Researcher: An arginine on one helix of the target meets both the framework and CDR3 of our nanobody. The target is a glutamine amidotransferase domain-containing protein from Methanocorpusculaceae.

Target: MTVAIFWDSKMTFHRLVEDSACPCEAVTPLLLSAPFYRGKYTGVIIPTGFGNTSYSKLLPALRACSGRIERYLEEGGRLLVFGAADASPNRYDWLPVDVEYHFAFGEHCLDVDTSSPRTSIFDGYDLTNFATDGWFETYEGKPLATAENGCPVLIECPIGKGTLLLASTHEYPSCTFLKKFSEGDAVSF

Starting nanobody: DVQLVESGGGLVQAGGSLGLSCAASGTIFIGSVMGWYRQAPGKQREMVATSVSERNTNYADSAKGRFTISRDNAKNTVYLQMNSLKPEDTAVYYCNYLPRYAMMDDQDYWGQGTQVTVSS

Backbone model:
């Protein structure tokens, strides 16, 4: 079992995945751009801030490999994409779904669909005061958690055999979620 | 200012028990990831246990069934109850705090450590 995090450098999130679940591969924009780069993952995570040039150079690489990302999902891959942390409307244009993300850091009372195993991401948190970096205003898929304004902060999008999770949550995923997210068949990237 | 103060370390016989505590100040404790790590001489620091909540915990294989992490959110304190101690548990034990808002923040915080020595 191996999870990849796509980001400019290793961060504390990589250590959290390794401590909670499985080996975590750090995949940089430069590595993503290499034509011989191959990976095989049970899941891929795109951290908060990927769409903000003050934090990351990742977005151009995501756009350049959008076909590989779609194929990964179609073939059964799991992809968790956090908030872009940017107000520009086009930060999710590399995904095979239509989505509009509104960037507004704040705390919300969440209504959570506890019937889904993906909502274990919230285990241990106070759902009456949960930090988010925004919400989704236009989206595809099934909302799993919704702020009091009626907009989702966690969405599950089936894509082919795979699953895209969109999150505007601004807290670390629970250890229970990371273990479950890392389980199952690895898919070629 | 985040401060983490470990206590409860000491010398104990093999098969014995010790309880460690870590008092955190200057933190947003609810929603944070608290952890216990250890480092034996000449070895790399390794995870022992982590906790997001009273119910959401994770343990290294070497600790499962013997150690229990717990937290008291009202006191901003995390605990490690260590039972059935073995000489190979001898190490400096560190408290770790990972802030609630860790997006783009690659900073976590560590205590100074407390020595645990298990005699055979």
């Amino acid at each position: 079992m191996t999870v990849a995090i796509f980001w400019d450098s290793k961060m504390t999130f990589h250590r959290l995945v390794e401590d909670s679940a499985c080996p975590c591969e750090a995949v940089t924009p430069l590595l993503l751009s290499a034509p011989f780069y191959r990976g095989k993952y049970t899941g891929v995570i795109i951290p908060t801030g990927f769409g903000n040039t003050s934090y990351s150079k990742l977005l151009p690489a995501l756009r350049a490999c959008s076909g590989r990302i779609e194929r990964y999902l179609e073939e059964g891959g799991r992809l968790l994409v956090f908030g872009a942390a940017d107000a520009s409307p086009n930060r999710y244009d590399w995904l095979p779904v239509d989505v509009e993300y509104h960037f507004a850091f704040g705390e919300h009372c969440l209504d959570v669909d506890t019937s889904s195993p993906r909502t274990s991401i919230f285990d241990g948190y106070d759902l009456t005061n949960f930090a988010t970096d925004g919400w989704f205003e236009t989206y595809e898929g099934k909302p799993l958690a919704t702020a009091e304004n009626g907009c989702p902060v966690l969405i599950e999008c089936p894509i082919g055999k795979g699953t895209l999770l969109l999150a505007s949550t601004h807290e670390y995923p629970s250890c229970t979620f990371l273990k479950k997210f890392s389980e199952g068949d690895a898919v070629s990237f | 200012d985040v401060q983490l103060v470990e206590s409860g370390g000491g010398l104990v016989q093999a098969g014995g028990s010790l309880g460690l505590s870590c008092a955190a100040s200057g933190t947003i404790f609810i929603g944070s990831v608290m952890g216990w790590y250890r480092q034996a001489p000449g070895k790399q620091r390794e995870m022992v246990a982590t906790s997001v909540s009273e119910r959401n915990t994770n343990y290294a294989d070497s600790a499962k069934g013997r150690f229990t992490i717990s937290r008291d959110n009202a006191k901003n304190t995390v605990y490690l109850q260590m039972n059935s101690l073995k000489p190979e548990d001898t190490a400096v034990y560190y408290c770790n705090y990972l802030p609630r808002y860790a997006m783009m923040d690659d900073q976590d915080y560590w205590g100074q450590g407390t020595q645990v020595t298990v005699s055979s």

How does the interface begin?

Modeller: Every structure and outcome here is computed, and none is measured. That arginine, target R15, hydrogen-bonds with binder Y37 and N96 and pairs with binder D108. CDR2 lies against target D123 to Y125, while CDR3 reaches target T12, Y55 and H170 to Y172.

Researcher: What do V33I, Y101R and M104I do together?

Modeller: They are predicted to be highly advantageous, and this variant becomes the running best. In CDR1, I33 rests against target Y172, which valine only grazed. In CDR3, R101 keeps tyrosine's contact with target H170, adding F105 and a salt bridge to E107. I104 extends from target Y55 to F105 and H170. Charge pairing and fuller packing plausibly help, but no substitution can be credited alone.

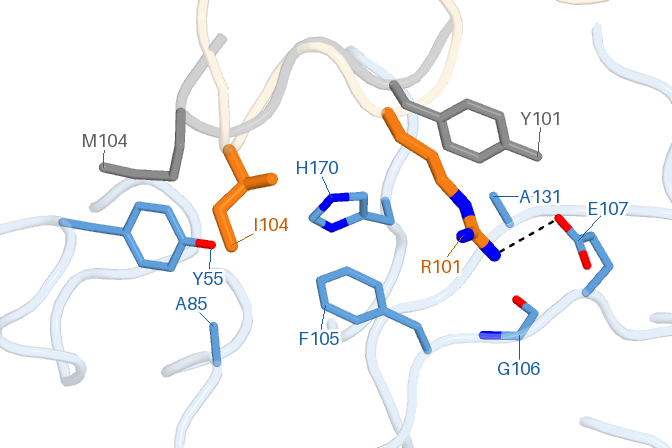
Y101R and M104I near target Y55, F105, E107 and H170, with old side chains gray, new ones orange and target residues blue. These views use one predicted model apiece and draw its polar contacts as dashes; the text follows the consensus of the predictions, so the two can differ.

Researcher: And N56K, in CDR2?

Modeller: The calculation disfavors it. Lysine still touches target D123 and G124, but loses asparagine's hydrogen bond to the D123 backbone and gains no salt bridge. Binder N58 also loses its bond to target D19, so the cost may be partly indirect.

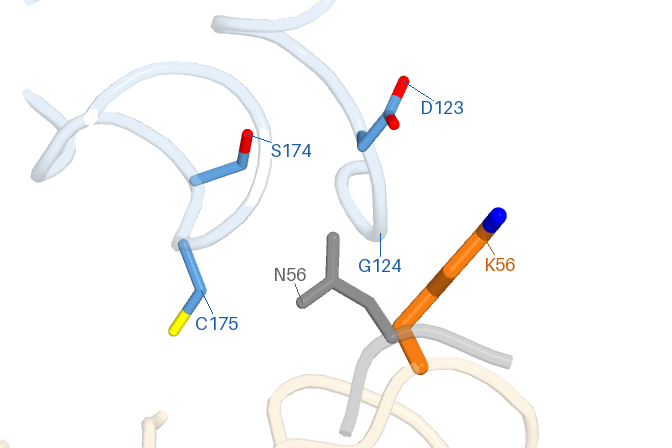
N56K beside target D123 and G124.

Researcher: How about V52D with M103F?

Modeller: That pair is predicted to be severely damaging. Binder V52 lay against target Y125, whereas aspartate finds no lasting partner. Binder M103 reached target T48, F82 and H170 to Y172, and phenylalanine retains only H170. A flexible chain may fit this pocket better than a rigid ring, though either substitution could be responsible.

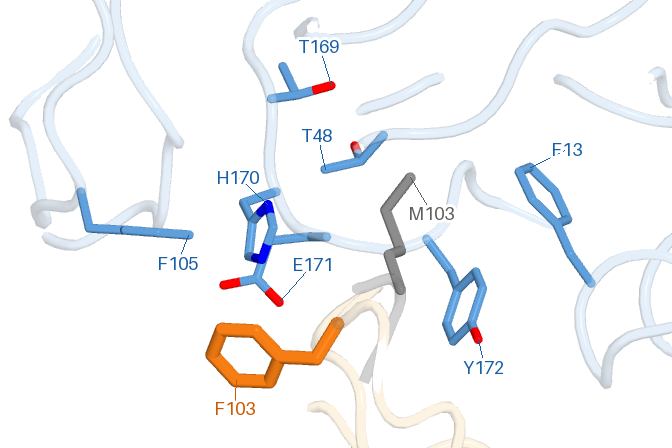
M103F among target T48, H170, E171 and Y172.

Researcher: What about N56H, N96Q and D106M?

Modeller: They are strongly disfavored, and the complex cannot be placed reliably. In the running best, binder N56 hydrogen-bonds to target D123, N96 to target R15, and D106 to both the backbone and side chain of target T12. Methionine cannot reproduce that last arrangement, which is one possible cause.

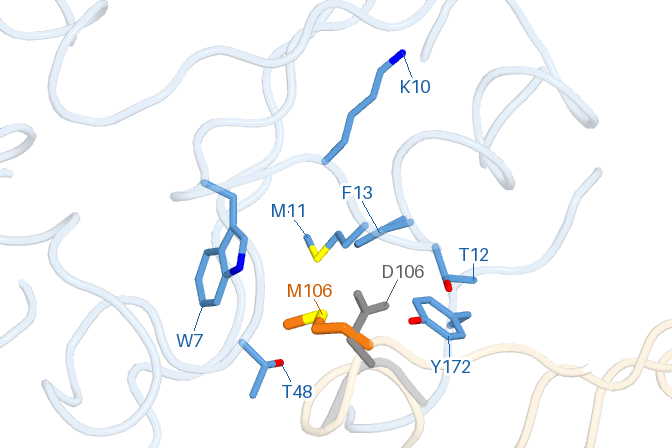
D106M near target M11 and T12.

Researcher: What does R100N do alone?

Modeller: It is predicted to be very damaging. In CDR3, arginine forms a salt bridge with target E171 and a hydrogen bond to the N129 backbone. Asparagine hydrogen-bonds to E171 and touches Y125, but gives up both original links, suggesting that reach and positive charge matter.

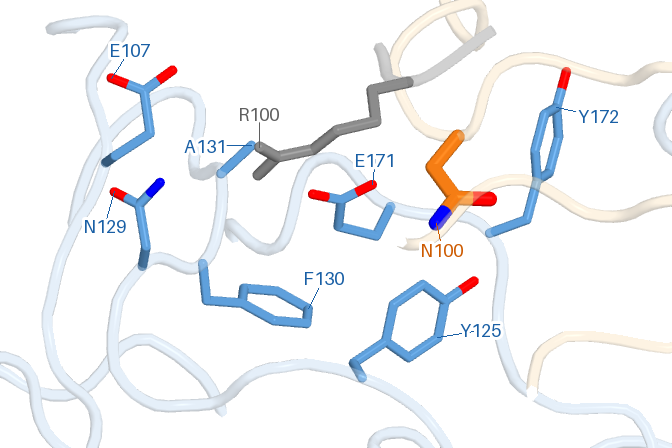
R100N near target Y125, N129 and E171.

Researcher: And S53Y with D108Y?

Modeller: The calculation heavily disfavors them and yields no dependable arrangement. Binder S53 hydrogen-bonded to the backbone of target G124, and D108 paired with target R15. Tyrosine may crowd the first spot, and it removes the charge at the second.

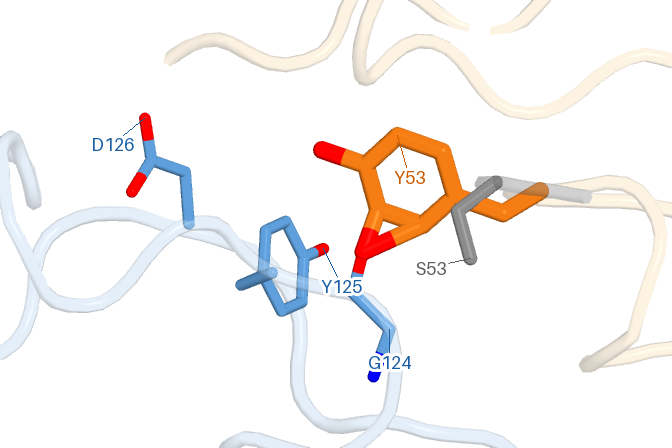
S53Y beside target G124 and Y125.

Researcher: How do I104D and D105A fare?

Modeller: They are predicted to be highly damaging, leaving the binding mode uncertain. Binder I104 sat among target Y55, F105 and H170, while D105 only brushed Y55. Placing a carboxylate among those rings seems the likelier problem, although the two are not separated.

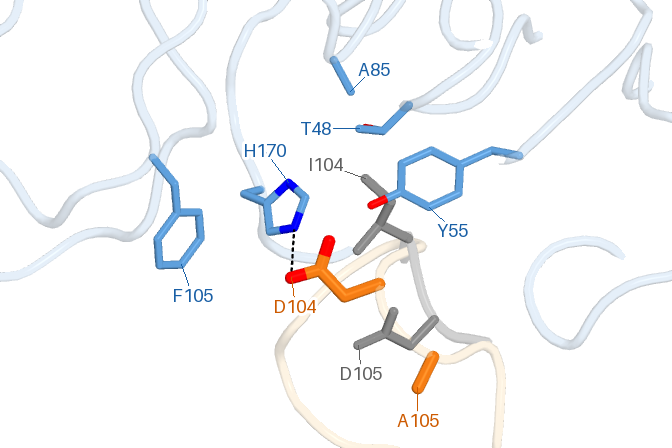
I104D and D105A near target Y55, F105 and H170.

Researcher: What about Q107E, in the binder's CDR3?

Modeller: It is favored and joins the running best. Neither glutamine nor glutamate touches the target consistently, and binder S53 and R100 lose some packing, so the contacts do not explain the gain.

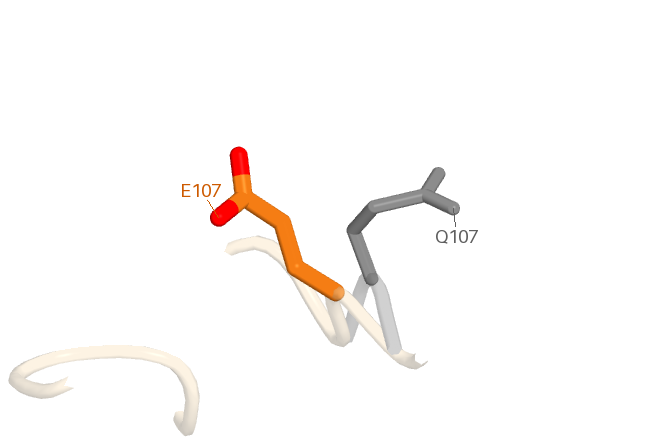
Binder Q107E, with no target residue near enough to draw.

Researcher: And N56T, N96R and D105E?

Modeller: These are strongly disfavored, with no trustworthy placement. Binder N56 touched target D123 and G124, and D105 lay at the margin by target Y55. Binder N96 hydrogen-bonded to target R15, so an arginine there might repel its former partner.

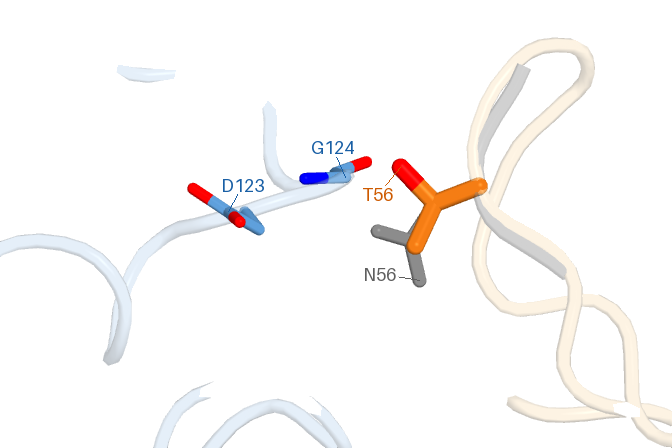
N56T by target D123 and G124, overlaid on the earlier design's pose.

Researcher: What happens with V52R, N56R and L98V?

Modeller: The combination is predicted to be damaging. Binder R52 trades valine's packing against target G124 and Y125 for hydrogen bonds to Y125 and the Y172 and P173 backbone. R56 keeps asparagine's neighbours. Shortening binder L98 preserves contact with target Y172 but loses T12 and L16. The new bonds apparently do not make up for the lost packing.

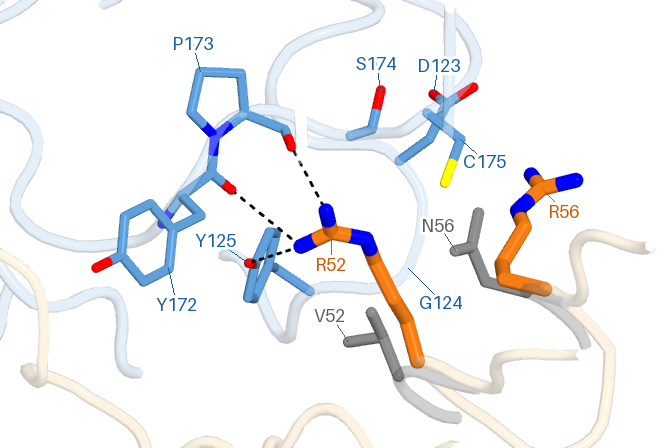
V52R and N56R near target D123, Y125, Y172 and P173.

Researcher: And R100K?

Modeller: It is disfavored by the calculation. Lysine keeps the charge but only skims target E107, N129 and E171, losing the salt bridge and backbone bond. Together with R100N, this suggests that arginine's long, branched guanidinium side chain is what spans N129 and E171.

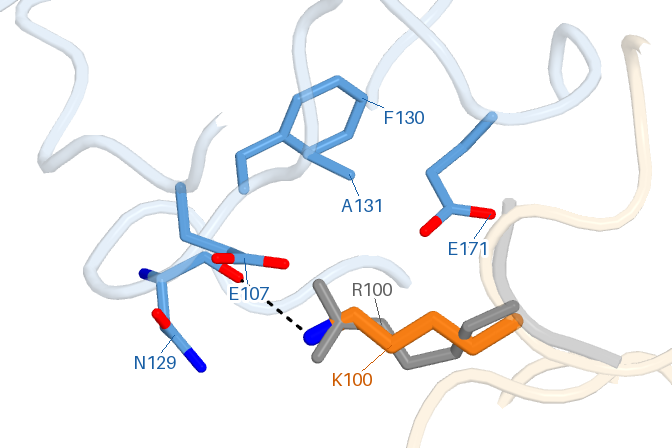
R100K near target E107, N129 and E171.

Researcher: What of V52D, R55D and D106A?

Modeller: They are predicted to be severely damaging, and no credible complex emerges. Binder R55 had no regular partner, but V52 covered target G124 and Y125, and alanine cannot make the bonds of binder D106 to target T12. Either loss could contribute.

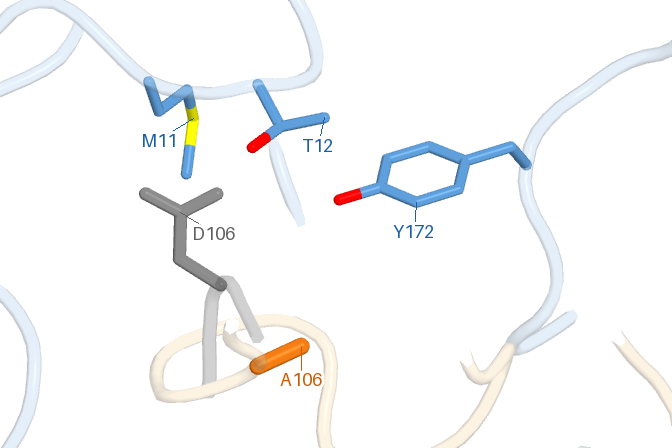
D106A by target M11 and T12, overlaid on the earlier design's pose.

Researcher: How about N56A with A102G?

Modeller: The pair is predicted to be advantageous and is carried forward. Binder A56 only brushes target D123 and G124, where asparagine sat closer, and G102 gives up a faint contact with target Y172. Binder S53 regains target G124 and M103 adds target F13, though I104 loses target F105. Smaller residues may let their neighbours settle, but their separate shares are unknown.

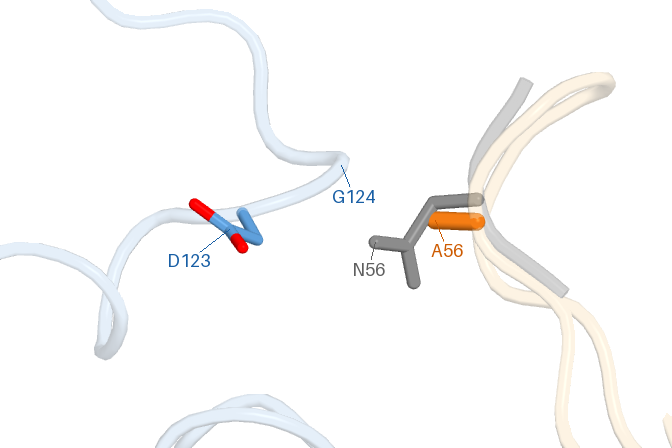
N56A beside target D123 and G124.

Researcher: And N58T, R100V and M103Y?

Modeller: The calculation strongly disfavors them and cannot settle on a pose. Binder N58 bonded to the target D19 backbone, R100 bridged target N129 and E171, and M103 filled the pocket by target F13 and F82. Valine offers neither of arginine's polar links, but all three may contribute.

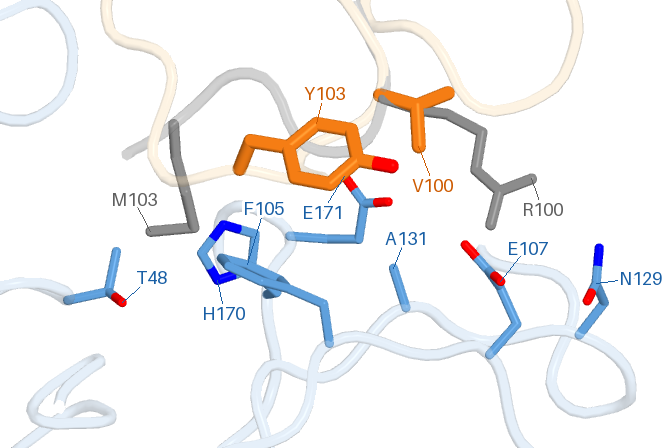
M103Y and R100V near target T48, N129 and E171, overlaid on the earlier design's pose.

Researcher: What does D105L do?

Modeller: It is predicted to be tolerated, with essentially no change, and the running best stands. Leucine rests against target Y55, which aspartate only grazed, so extra contact at this edge seems to add little.

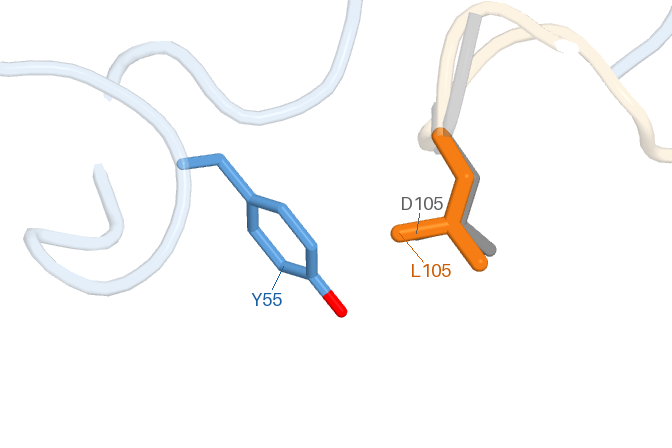
D105L beside target Y55.

Researcher: And N58K with D106H?

Modeller: They are heavily disfavored, and the docking is unreliable. Binder N58 met target D19 and C175, while D106 met target M11 and T12. Both are short hydrogen-bonding residues, and larger replacements may miss that geometry.

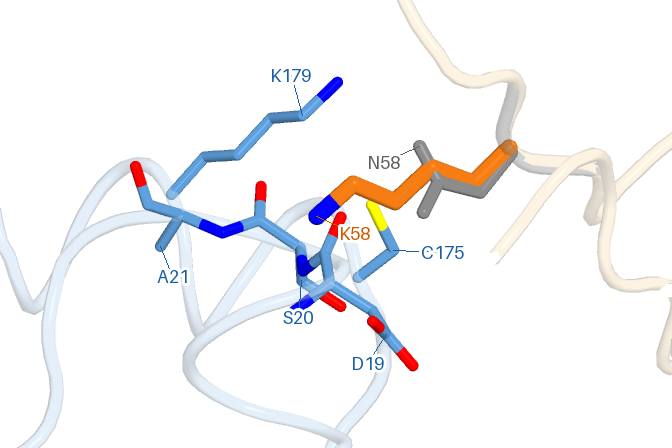
N58K near target D19, C175 and K179, overlaid on the earlier design's pose.

Researcher: What about A56L and L98F?

Modeller: This variant is predicted to be very damaging, with its placement unresolved. Binder A56 skimmed target D123 and G124, and L98 nestled against target T12 and L16. Added bulk could crowd either spot.

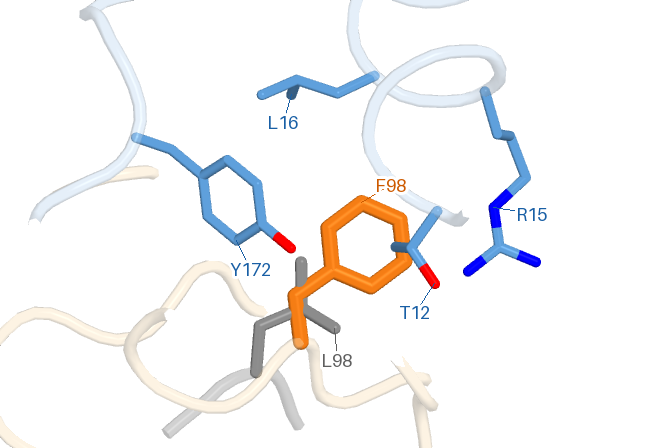
L98F near target T12, R15 and L16.

Researcher: And I33V, A56E and L98M?

Modeller: They are strongly disfavored. Binder V33 still touches target Y172, and M98 keeps target T12 but exchanges L16 for Y172. Binder E56 gains hydrogen bonds to target C175 and T176, yet approaches the like-charged D123, while binder V52 leaves target G124 and Y125. Repulsion and displaced packing may outweigh the new bonds.

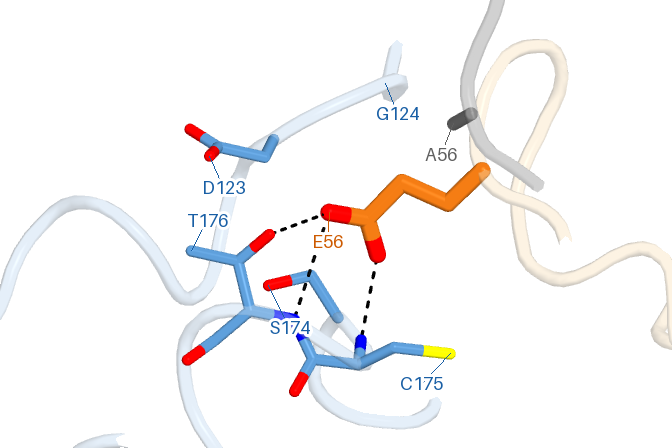
A56E near target D123, C175 and T176.

Researcher: Which design comes out best overall?

Modeller: The one carrying V33I, N56A, Y101R, A102G, M104I and Q107E. It is favored over the start by a large margin, with a confidently predicted interface.

Final nanobody: DVQLVESGGGLVQAGGSLGLSCAASGTIFIGSIMGWYRQAPGKQREMVATSVSERATNYADSAKGRFTISRDNAKNTVYLQMNSLKPEDTAVYYCNYLPRRGMIDDEDYWGQGTQVTVSS

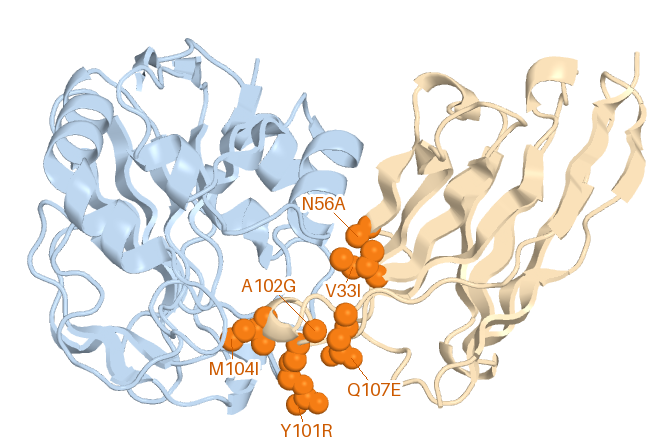
The final complex, target pale blue and binder pale orange, with side chains that differ from the start as orange spheres.

Researcher: So what does this target want from a binder?

Modeller: The predictions favor arginine at binder 100, linking target N129 and E171, the preference most clearly isolated. Mostly from combined substitutions, they also favor binder R101 facing target E107, and aliphatic packing: I33 by target Y172, V52 by Y125, L98 by T12 and L16, M103 in the F13 and F82 pocket, and I104 by Y55 and H170.

The favored polar pattern keeps binder Y37, N96 and D108 around target R15, D106 at target T12, and N58 at target D19. Small residues suit binder 53, 56 and 102, glutamate is preferred at binder 107 for unclear reasons, and binder 105 accepts leucine. The calculations argue against lysine or asparagine at binder 100 and, less directly, against acids at 52 or 104, rings at 98 or 103, and bulky or charged residues at 56.